Biochemist: The target is the glycerol-3-phosphate responsive antiterminator from Eubacteriaceae.

Target sequence: MENIRNVLRDYPVIPACRTREQFANALDSEAKVIFVLEANIVDYKEKIQAVQDRGKYAFIHFDLISGMAQDDAALEYLKETADPTGIITTRKNLIAKARKLGMNTIQRMFLIDTTSIASAINMARQTRPDAMEIMPGIAPKVIRAIKNRVDIPIITGGLITESAEIDMAIRAGAVGVSLSKQRLWNYRYQKDE

Starting minibinder: SKKEELKALIKELAKEHKQAEKDQNEFLANGGSQNSKEYQKMNLYIYDLFDRYEEAILEYLEQ

Predicted starting complex, target first:
Amino acid sequence: MENIRNVLRDYPVIPACRTREQFANALDSEAKVIFVLEANIVDYKEKIQAVQDRGKYAFIHFDLISGMAQDDAALEYLKETADPTGIITTRKNLIAKARKLGMNTIQRMFLIDTTSIASAINMARQTRPDAMEIMPGIAPKVIRAIKNRVDIPIITGGLITESAEIDMAIRAGAVGVSLSKQRLWNYRYQKDE
Amino acid sequence: SKKEELKALIKELAKEHKQAEKDQNEFLANGGSQNSKEYQKMNLYIYDLFDRYEEAILEYLEQ
């Protein structure tokens, strides 16, 4: 992957897939980056391969692979067996290991209230991921507050049900928007501002 | 009302999520391993709470 910021600048909408139907529809979408949020030790390789065979970028949530340990050895195994574009994880130590293995990294964080903004900034500075995914879909003021304090691309996710919310997030400074609402996966953000 | 019930559920799920993150941090501070099956179970619980929190918010917004 050349640069996640550039890929998402071209197409910022990211299908976030949990179900078999979502995954199939994401493969057929116009999206360039796919988040694989449900997999197991039997099917993770097939899912990653299916995304990448279509010329898309697969990011798999490492912490959610059923039957796989959440340790360094399992991460090495994932790299060796499937070579995904990158991983999504909430764990800072796995970001560091994935970077050493040459995988792209997305640090996921949950921001349930504003007291977590400082934690997001500190995490970004400590782990230096290729992007931060901040959950749930957050207010434009919160996106701007984080963006102004860190130089790491921000992906906002969750709670997005209308295309106007995609527009607001990107105008506030998010590089991408992850969402599970399939009817929005082919929405193209208009950059004429 | 349904809307009031969902608002209460959202607040409870947020509180549980914060407590679960605190418990996980305490596990690490007390010498627990982030590579352990116990830590992995804590992660899965935290993720489930967040999924339920999101679902409750989406349902609340539909009221």
């Amino acid at each position: 992957m050349e640069n996640i910021r550039n890929v998402l600048r071209d197409y910022p909408v990211i299908p976030a897939c949990r179900t078999r139907e979502q995954f199939a529809n994401a493969l057929d979408s116009e999206a360039k980056v796919i988040f694989v949020l449900e997999a197991n030790i039997v099917d993770y390789k097939e899912k990653i391969q299916a995304v990448q065979d279509r010329g898309k970028y697969a990011f798999i949530h490492f912490d959610l692979i059923s039957g796989m340990a959440q340790d360094d050895a399992a991460l090495e195994y994932l790299k060796e067996t499937a070579d995904p574009t990158g991983i999504i994880t909430t764990r800072k130590n796995l970001i560091a290991k994935a970077r050493k293995l040459g995988m792209n990294t997305i640090q996921r964080m949950f921001l349930i209230d504003t007291t977590s903004i400082a934690s997001a900034i500190n995490m970004a500075r400590q782990t230096r991921p290729d992007a931060m995914e901040i959950m749930p879909g957050i207010a434009p003021k919160v996106i701007r507050a984080i963006k102004n304090r860190v130089d790491i691309p921000i992906i906002t996710g969750g709670l997005i049900t209308e295309s106007a919310e995609i527009d607001m997030a990107i105008r506030a400074g998010a590089v991408g928007v992850s969402l599970s609402k399939q009817r929005l996966w082919n929405y193209r953000y208009q950059k004429d501002e | 009302s349904k809307k009031e019930e969902l608002k209460a559920l959202i607040k409870e799920l947020a509180k549980e999520h914060k407590q679960a993150e605190k418990d996980q941090n305490e596990f690490l501070a007390n010498g627990g391993s982030q590579n352990s099956k116990e830590y992995q179970k804590m992660n899965l619980y935290i993720y489930d709470l967040f999924d339920r929190y999101e679902e409750a918010i989406l349902e609340y917004l539909e009221q």

All structures and binding effects here are computed predictions, not experimental measurements.

What does Glu21Asp do to the binder?

Structural biologist: Predicted affinity is lower. Glu21, in the binder's first helix, only grazes target Phe110, so its contacts don't explain why the shorter aspartate leaves no reliable binding pose.

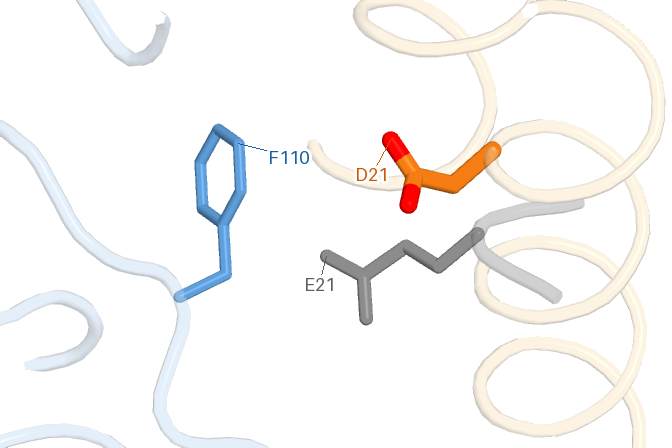
Glu21Asp beside target Phe110, with the old side chain gray, the new one orange and target residues blue. In every panel, a dashed line is a polar contact in that particular model; the description keeps to bonds found in a majority of the models.

Biochemist: What about Asn43Glu?

Structural biologist: It also lowers predicted affinity. Asn43, in the second helix, hydrogen-bonds to target Gln70, while the mutant's placement is uncertain. A larger side chain may fit poorly here.

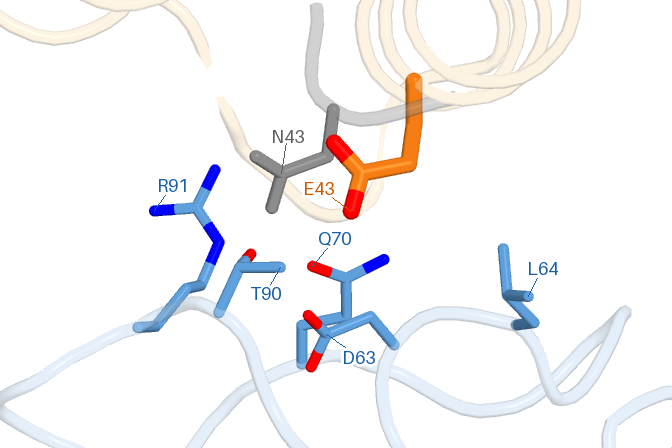
Asn43Glu with target Asp63, Gln70, Thr90 and Arg91.

Biochemist: And Phe50Ala?

Structural biologist: Predicted affinity is much lower. From the second helix, Phe50 nestles against target Phe110, Ile112, Met135 and Pro136. Alanine probably leaves that hydrophobic patch unfilled, and no convincing complex emerges.

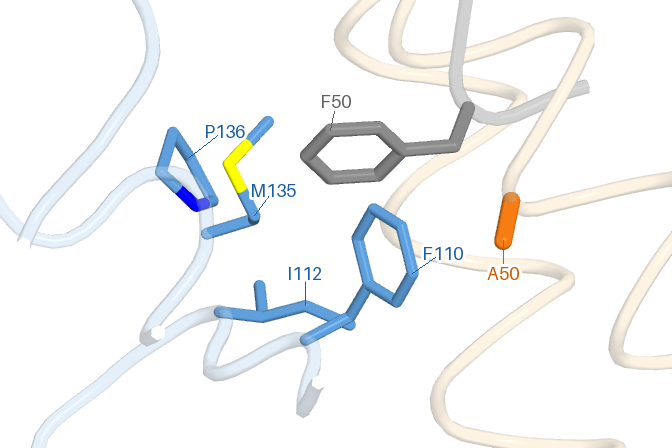
Phe50Ala with target Phe110, Ile112, Met135 and Pro136.

Biochemist: How does Ala14Phe fare?

Structural biologist: Its predicted affinity is far lower, with no dependable pose. Ala14, in the first helix, just brushes target Ile112, and there may be too little room for a ring.

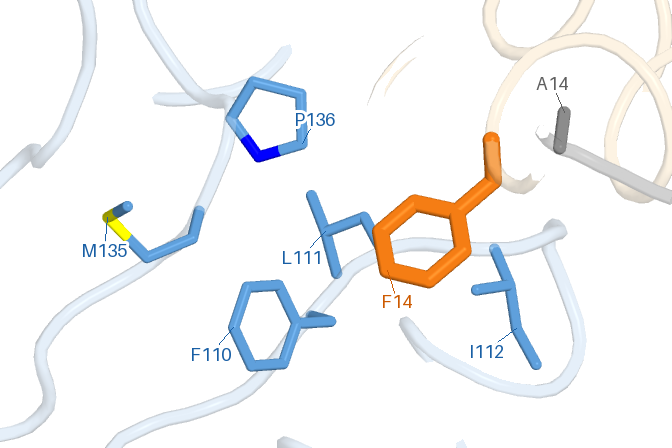
Ala14Phe with target Phe110, Leu111 and Ile112.

Biochemist: What happens with Gln34Glu?

Structural biologist: Predicted affinity is higher, so this becomes the parent. In the binder's loop, Gln34 hydrogen-bonds to target Arg91 and Asn93. Glutamate keeps the backbone bond to Arg91 and the bond to Asn93, and its charge makes a salt bridge with Arg91. That seems to outweigh reduced packing there and the loss of binder Asn43's bond to target Gln70.

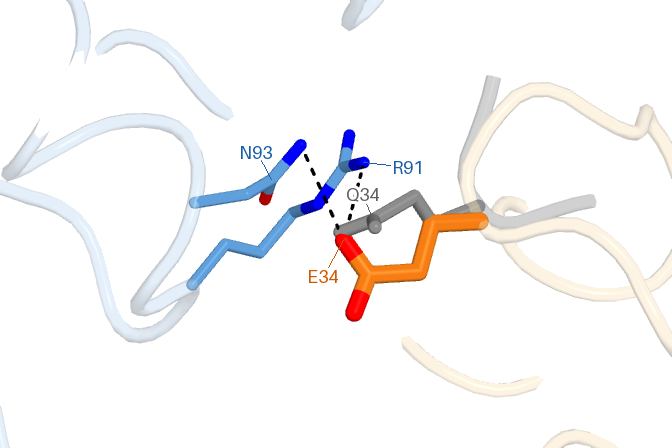
Gln34Glu with target Arg91 and Asn93.

Biochemist: What about Lys18Glu + Phe50Met + Glu54Met?

Structural biologist: Predicted affinity is much lower than the new parent's, and the pose is unresolved. The changes reverse the charge that pairs with target Asp113, remove the ring from the hydrophobic patch and alter a contact with target Leu159. Their effects can't be separated.

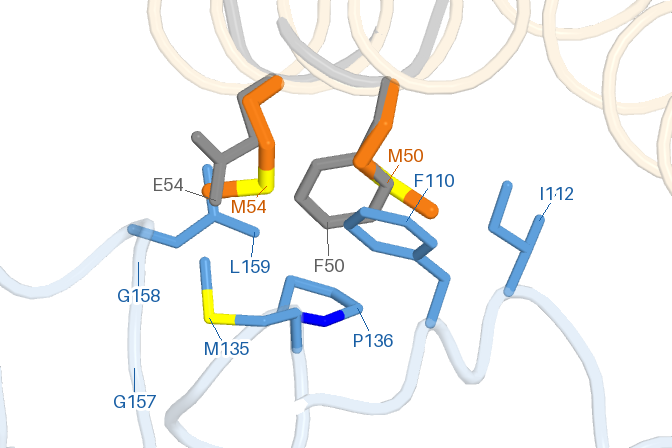
Phe50Met + Glu54Met overlaid on the parent's pose, with target Phe110, Met135 and Leu159.

Biochemist: And Glu34Ile?

Structural biologist: This gives far lower predicted affinity and no trustworthy pose. Isoleucine's side chain can neither pair with target Arg91 nor hydrogen-bond to Asn93, a likely cause.

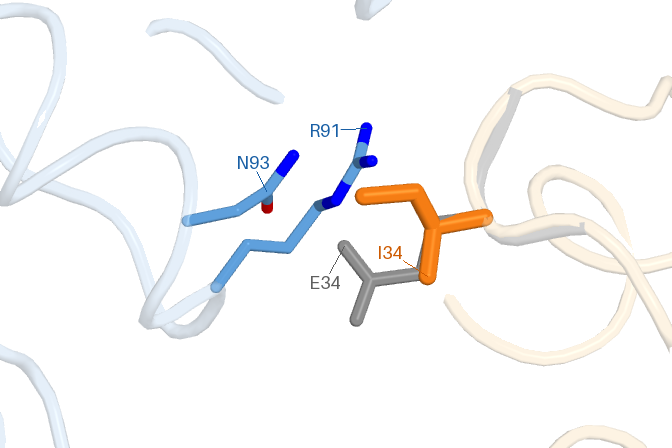
Glu34Ile overlaid on the parent's pose, with target Arg91 and Asn93.

Biochemist: How about Phe50Ala + Glu54Met + Ile57Val?

Structural biologist: Predicted affinity is much lower, and the binder can't be placed reliably. Glu54 and Ile57 normally rest against target Leu159. Phe50Ala was already damaging alone, so it may suffice to explain this.

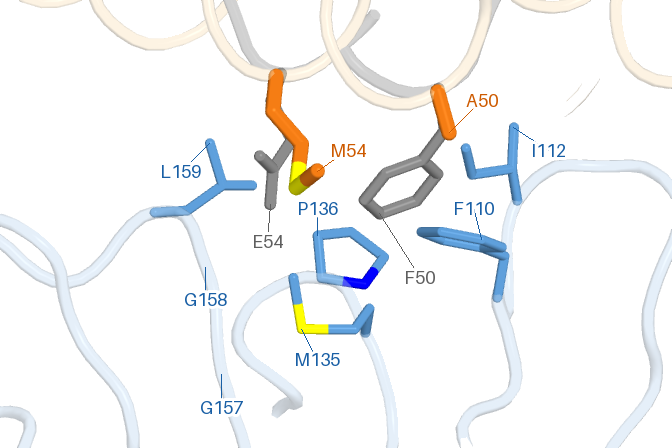
Phe50Ala + Glu54Met with target Phe110, Ile112 and Leu159.

Biochemist: What does Leu44Ile + Phe50Tyr + Glu54Leu give?

Structural biologist: Much lower predicted affinity, without a clear pose. In the parent, Leu44 skims target Asp63 and Leu64, and Glu54 meets target Leu159. Tyrosine's hydroxyl may suit the hydrophobic patch poorly, but that change isn't isolated.

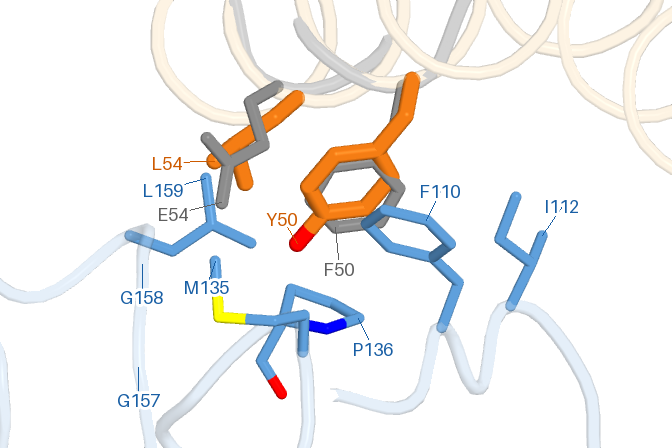
Phe50Tyr + Glu54Leu overlaid on the parent's pose, with target Phe110, Met135 and Leu159.

Biochemist: And Leu58Phe?

Structural biologist: Predicted affinity is lower. Leu58, late in the second helix, lies against target Leu159. Phenylalanine keeps that contact and also reaches target Thr161, so the contacts don't explain the loss.

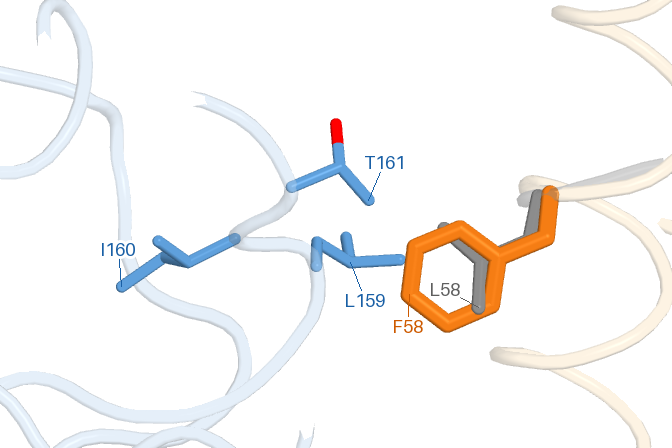
Leu58Phe with target Leu159, Ile160 and Thr161.

Biochemist: What about Ile46Val + Phe50Leu + Tyr53Met?

Structural biologist: The mutant has far lower predicted affinity and no settled pose. Binder Ile46 and Tyr53 flank Phe50, touching target Phe110 and Ile112 respectively. Shrinking all three plausibly loosens the hydrophobic center of the interface.

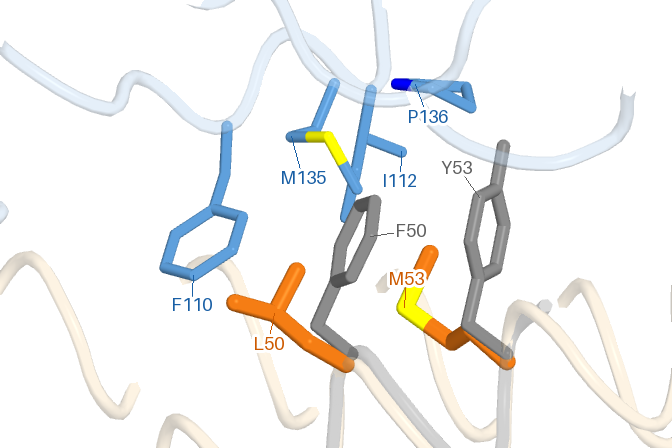
Phe50Leu + Tyr53Met overlaid on the parent's pose, with target Phe110 and Ile112.

Biochemist: How does Ala14Leu do?

Structural biologist: Predicted affinity comes out lower. Leucine presses against target Ile112, which alanine hardly reaches, but binder Phe50 and Tyr53 lose their contacts with it. The extra bulk seems to displace more useful neighbors.

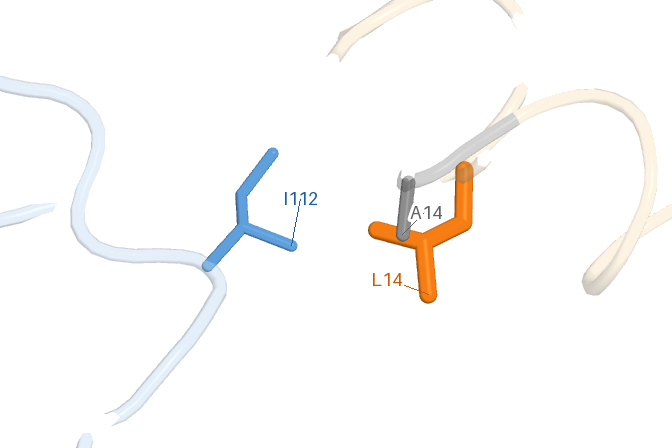
Ala14Leu beside target Ile112.

Biochemist: And Glu34Lys + Gln40Met + Asp51Pro?

Structural biologist: Predicted affinity is much lower, with no credible complex. The acids that bridge to target Arg91 and Arg18 are gone, as is the glutamine lying against target Gln70. Lysine may repel Arg91 and proline may distort the second helix, though neither can be singled out.

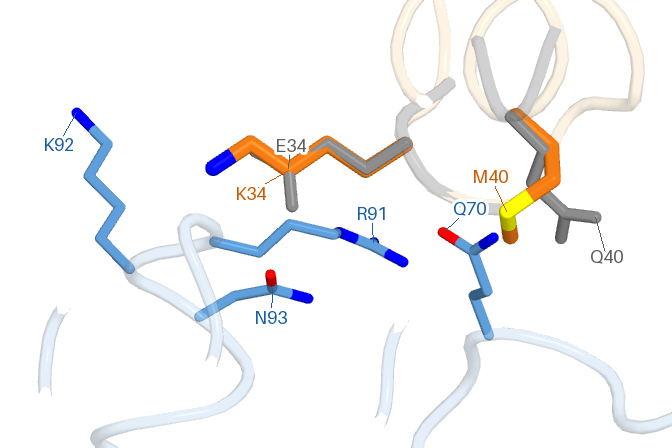
Glu34Lys + Gln40Met overlaid on the parent's pose, with target Gln70, Arg91 and Asn93.

Biochemist: What happens with Asn43His?

Structural biologist: Predicted affinity is far lower, and the pose is uncertain. In this parent, Asn43 only lightly touches target Gln70, Thr90 and Arg91. As with glutamate, crowding is a plausible reason.

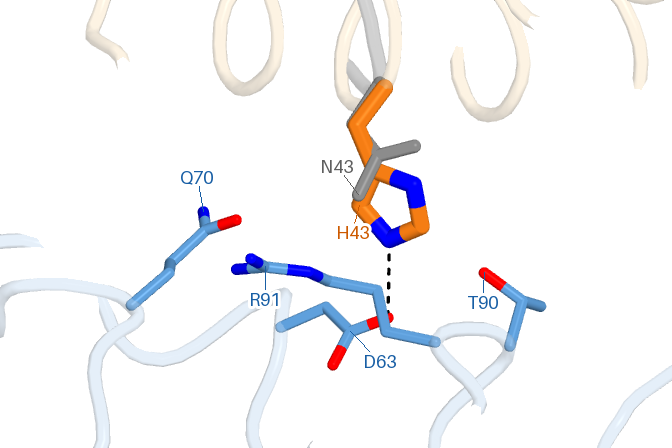
Asn43His with target Asp63, Gln70, Thr90 and Arg91.

Biochemist: How about His17Gln + Tyr53Phe + Ile57Val?

Structural biologist: Together they lower predicted affinity. Phe53 still meets target Ile112, and Val57 target Leu159. His17 touches both Phe110 and Ile112 on the target, whereas glutamine keeps only Ile112, which may contribute.

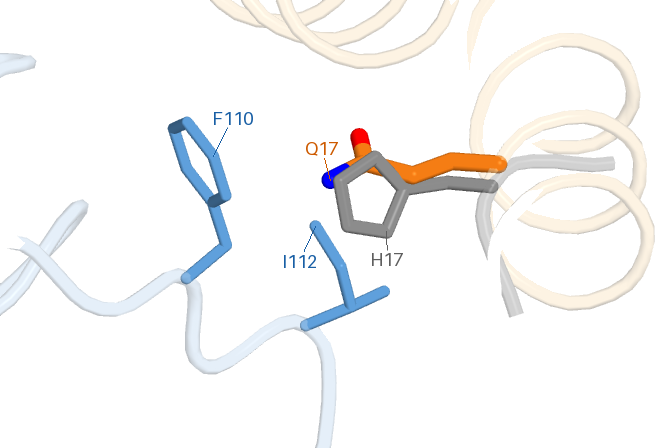
His17Gln with target Phe110 and Ile112.

Biochemist: And Gln40Ser + Arg52Gln + Glu55Ala?

Structural biologist: Predicted affinity is higher, and all three join Gln34Glu in the parent. Ser40, early in the second helix, keeps glutamine's packing against target Gln70 and adds hydrogen bonds to Gln70 and Arg91. In the binder's loop, Glu34 now packs against target Asn93 and bonds to its backbone, while Asn35 also hydrogen-bonds to Asn93. Positions 52 and 55 make no lasting target contact before or after, so serine is a plausible but unproven cause.

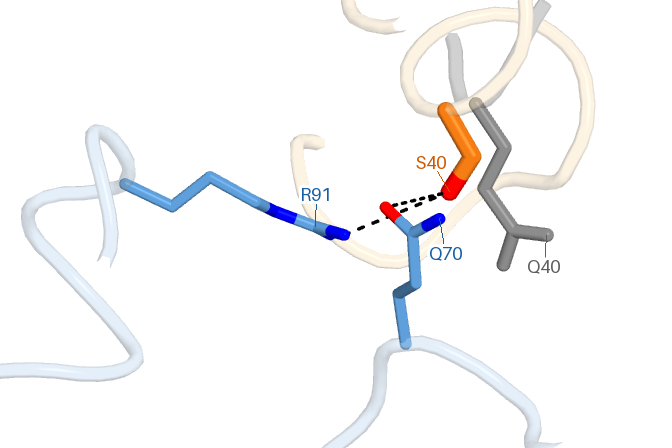
Gln40Ser with target Gln70 and Arg91.

Biochemist: What does Glu34Ile do in this parent?

Structural biologist: Again, predicted affinity is much lower, with no reliable pose. Here Glu34 hydrogen-bonds to target Arg91 and Asn93 without a steady salt bridge, so polarity and loop shape may matter beyond charge alone.

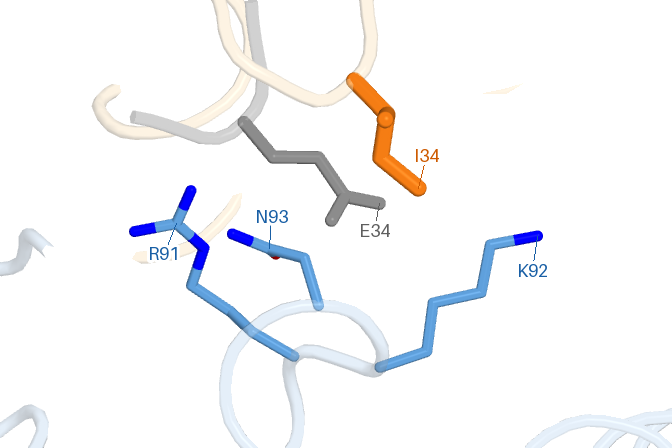
Glu34Ile with target Arg91, Lys92 and Asn93.

Biochemist: What about Leu61Arg?

Structural biologist: Predicted affinity is much higher, and the change is kept. Leu61, near the end of the second helix, has no persistent target contact. The long, positive arginine hydrogen-bonds to the backbone of target Leu159 and forms a salt bridge with target Glu165, probably anchoring that end.

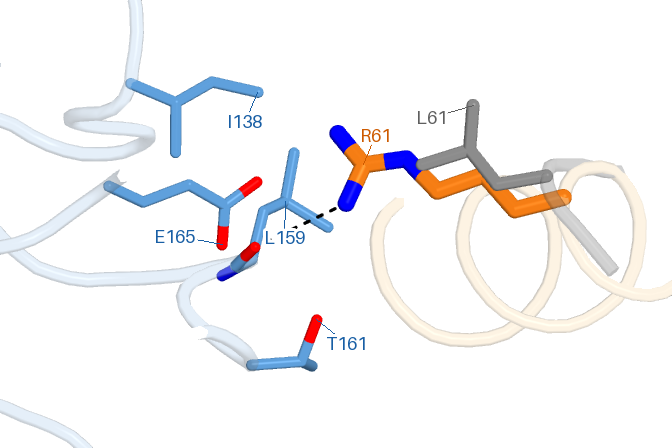
Leu61Arg with target Ile138, Leu159, Thr161 and Glu165.

Biochemist: Which design is best overall?

Structural biologist: Gln34Glu + Gln40Ser + Arg52Gln + Glu55Ala + Leu61Arg, with a confidently modelled interface and much higher predicted affinity than the start.

Its sequence: SKKEELKALIKELAKEHKQAEKDQNEFLANGGSENSKEYSKMNLYIYDLFDQYEAAILEYREQ

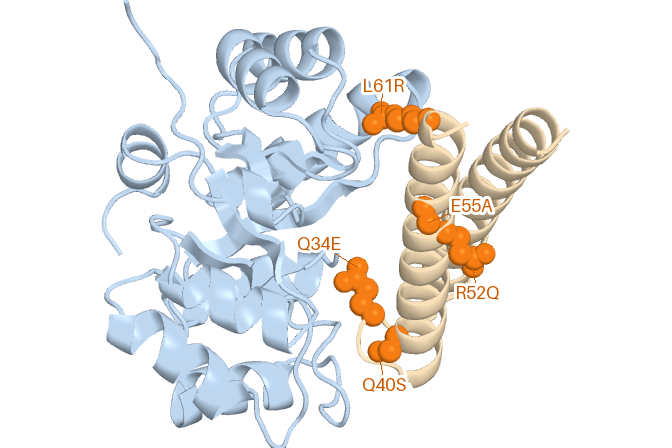
The final complex, target pale blue and binder pale orange, with changed side chains as orange spheres.

Biochemist: So what does this target want from a binder?

Structural biologist: The predictions favor Phe50 on the target's Phe110, Ile112, Met135 and Pro136 patch, surrounded by binder His17, Ile46 and Tyr53. Binder Tyr47, never varied, packs nearby and hydrogen-bonds to target Asp63 and Thr90, while binder Glu54, Ile57 and Leu58 cover target Leu159.

Around that center, they favor polar partners: Glu34 for target Arg91 and Asn93, Arg61 for target Glu165, and possibly Ser40 for target Gln70. Binder Lys18 and Asp51 keep salt bridges with target Asp113 and Arg18, though neither is changed alone.

They disfavor replacing Phe50, adding bulk at binder positions 14, 43 or 58, shortening Glu21, and putting hydrophobic isoleucine at position 34.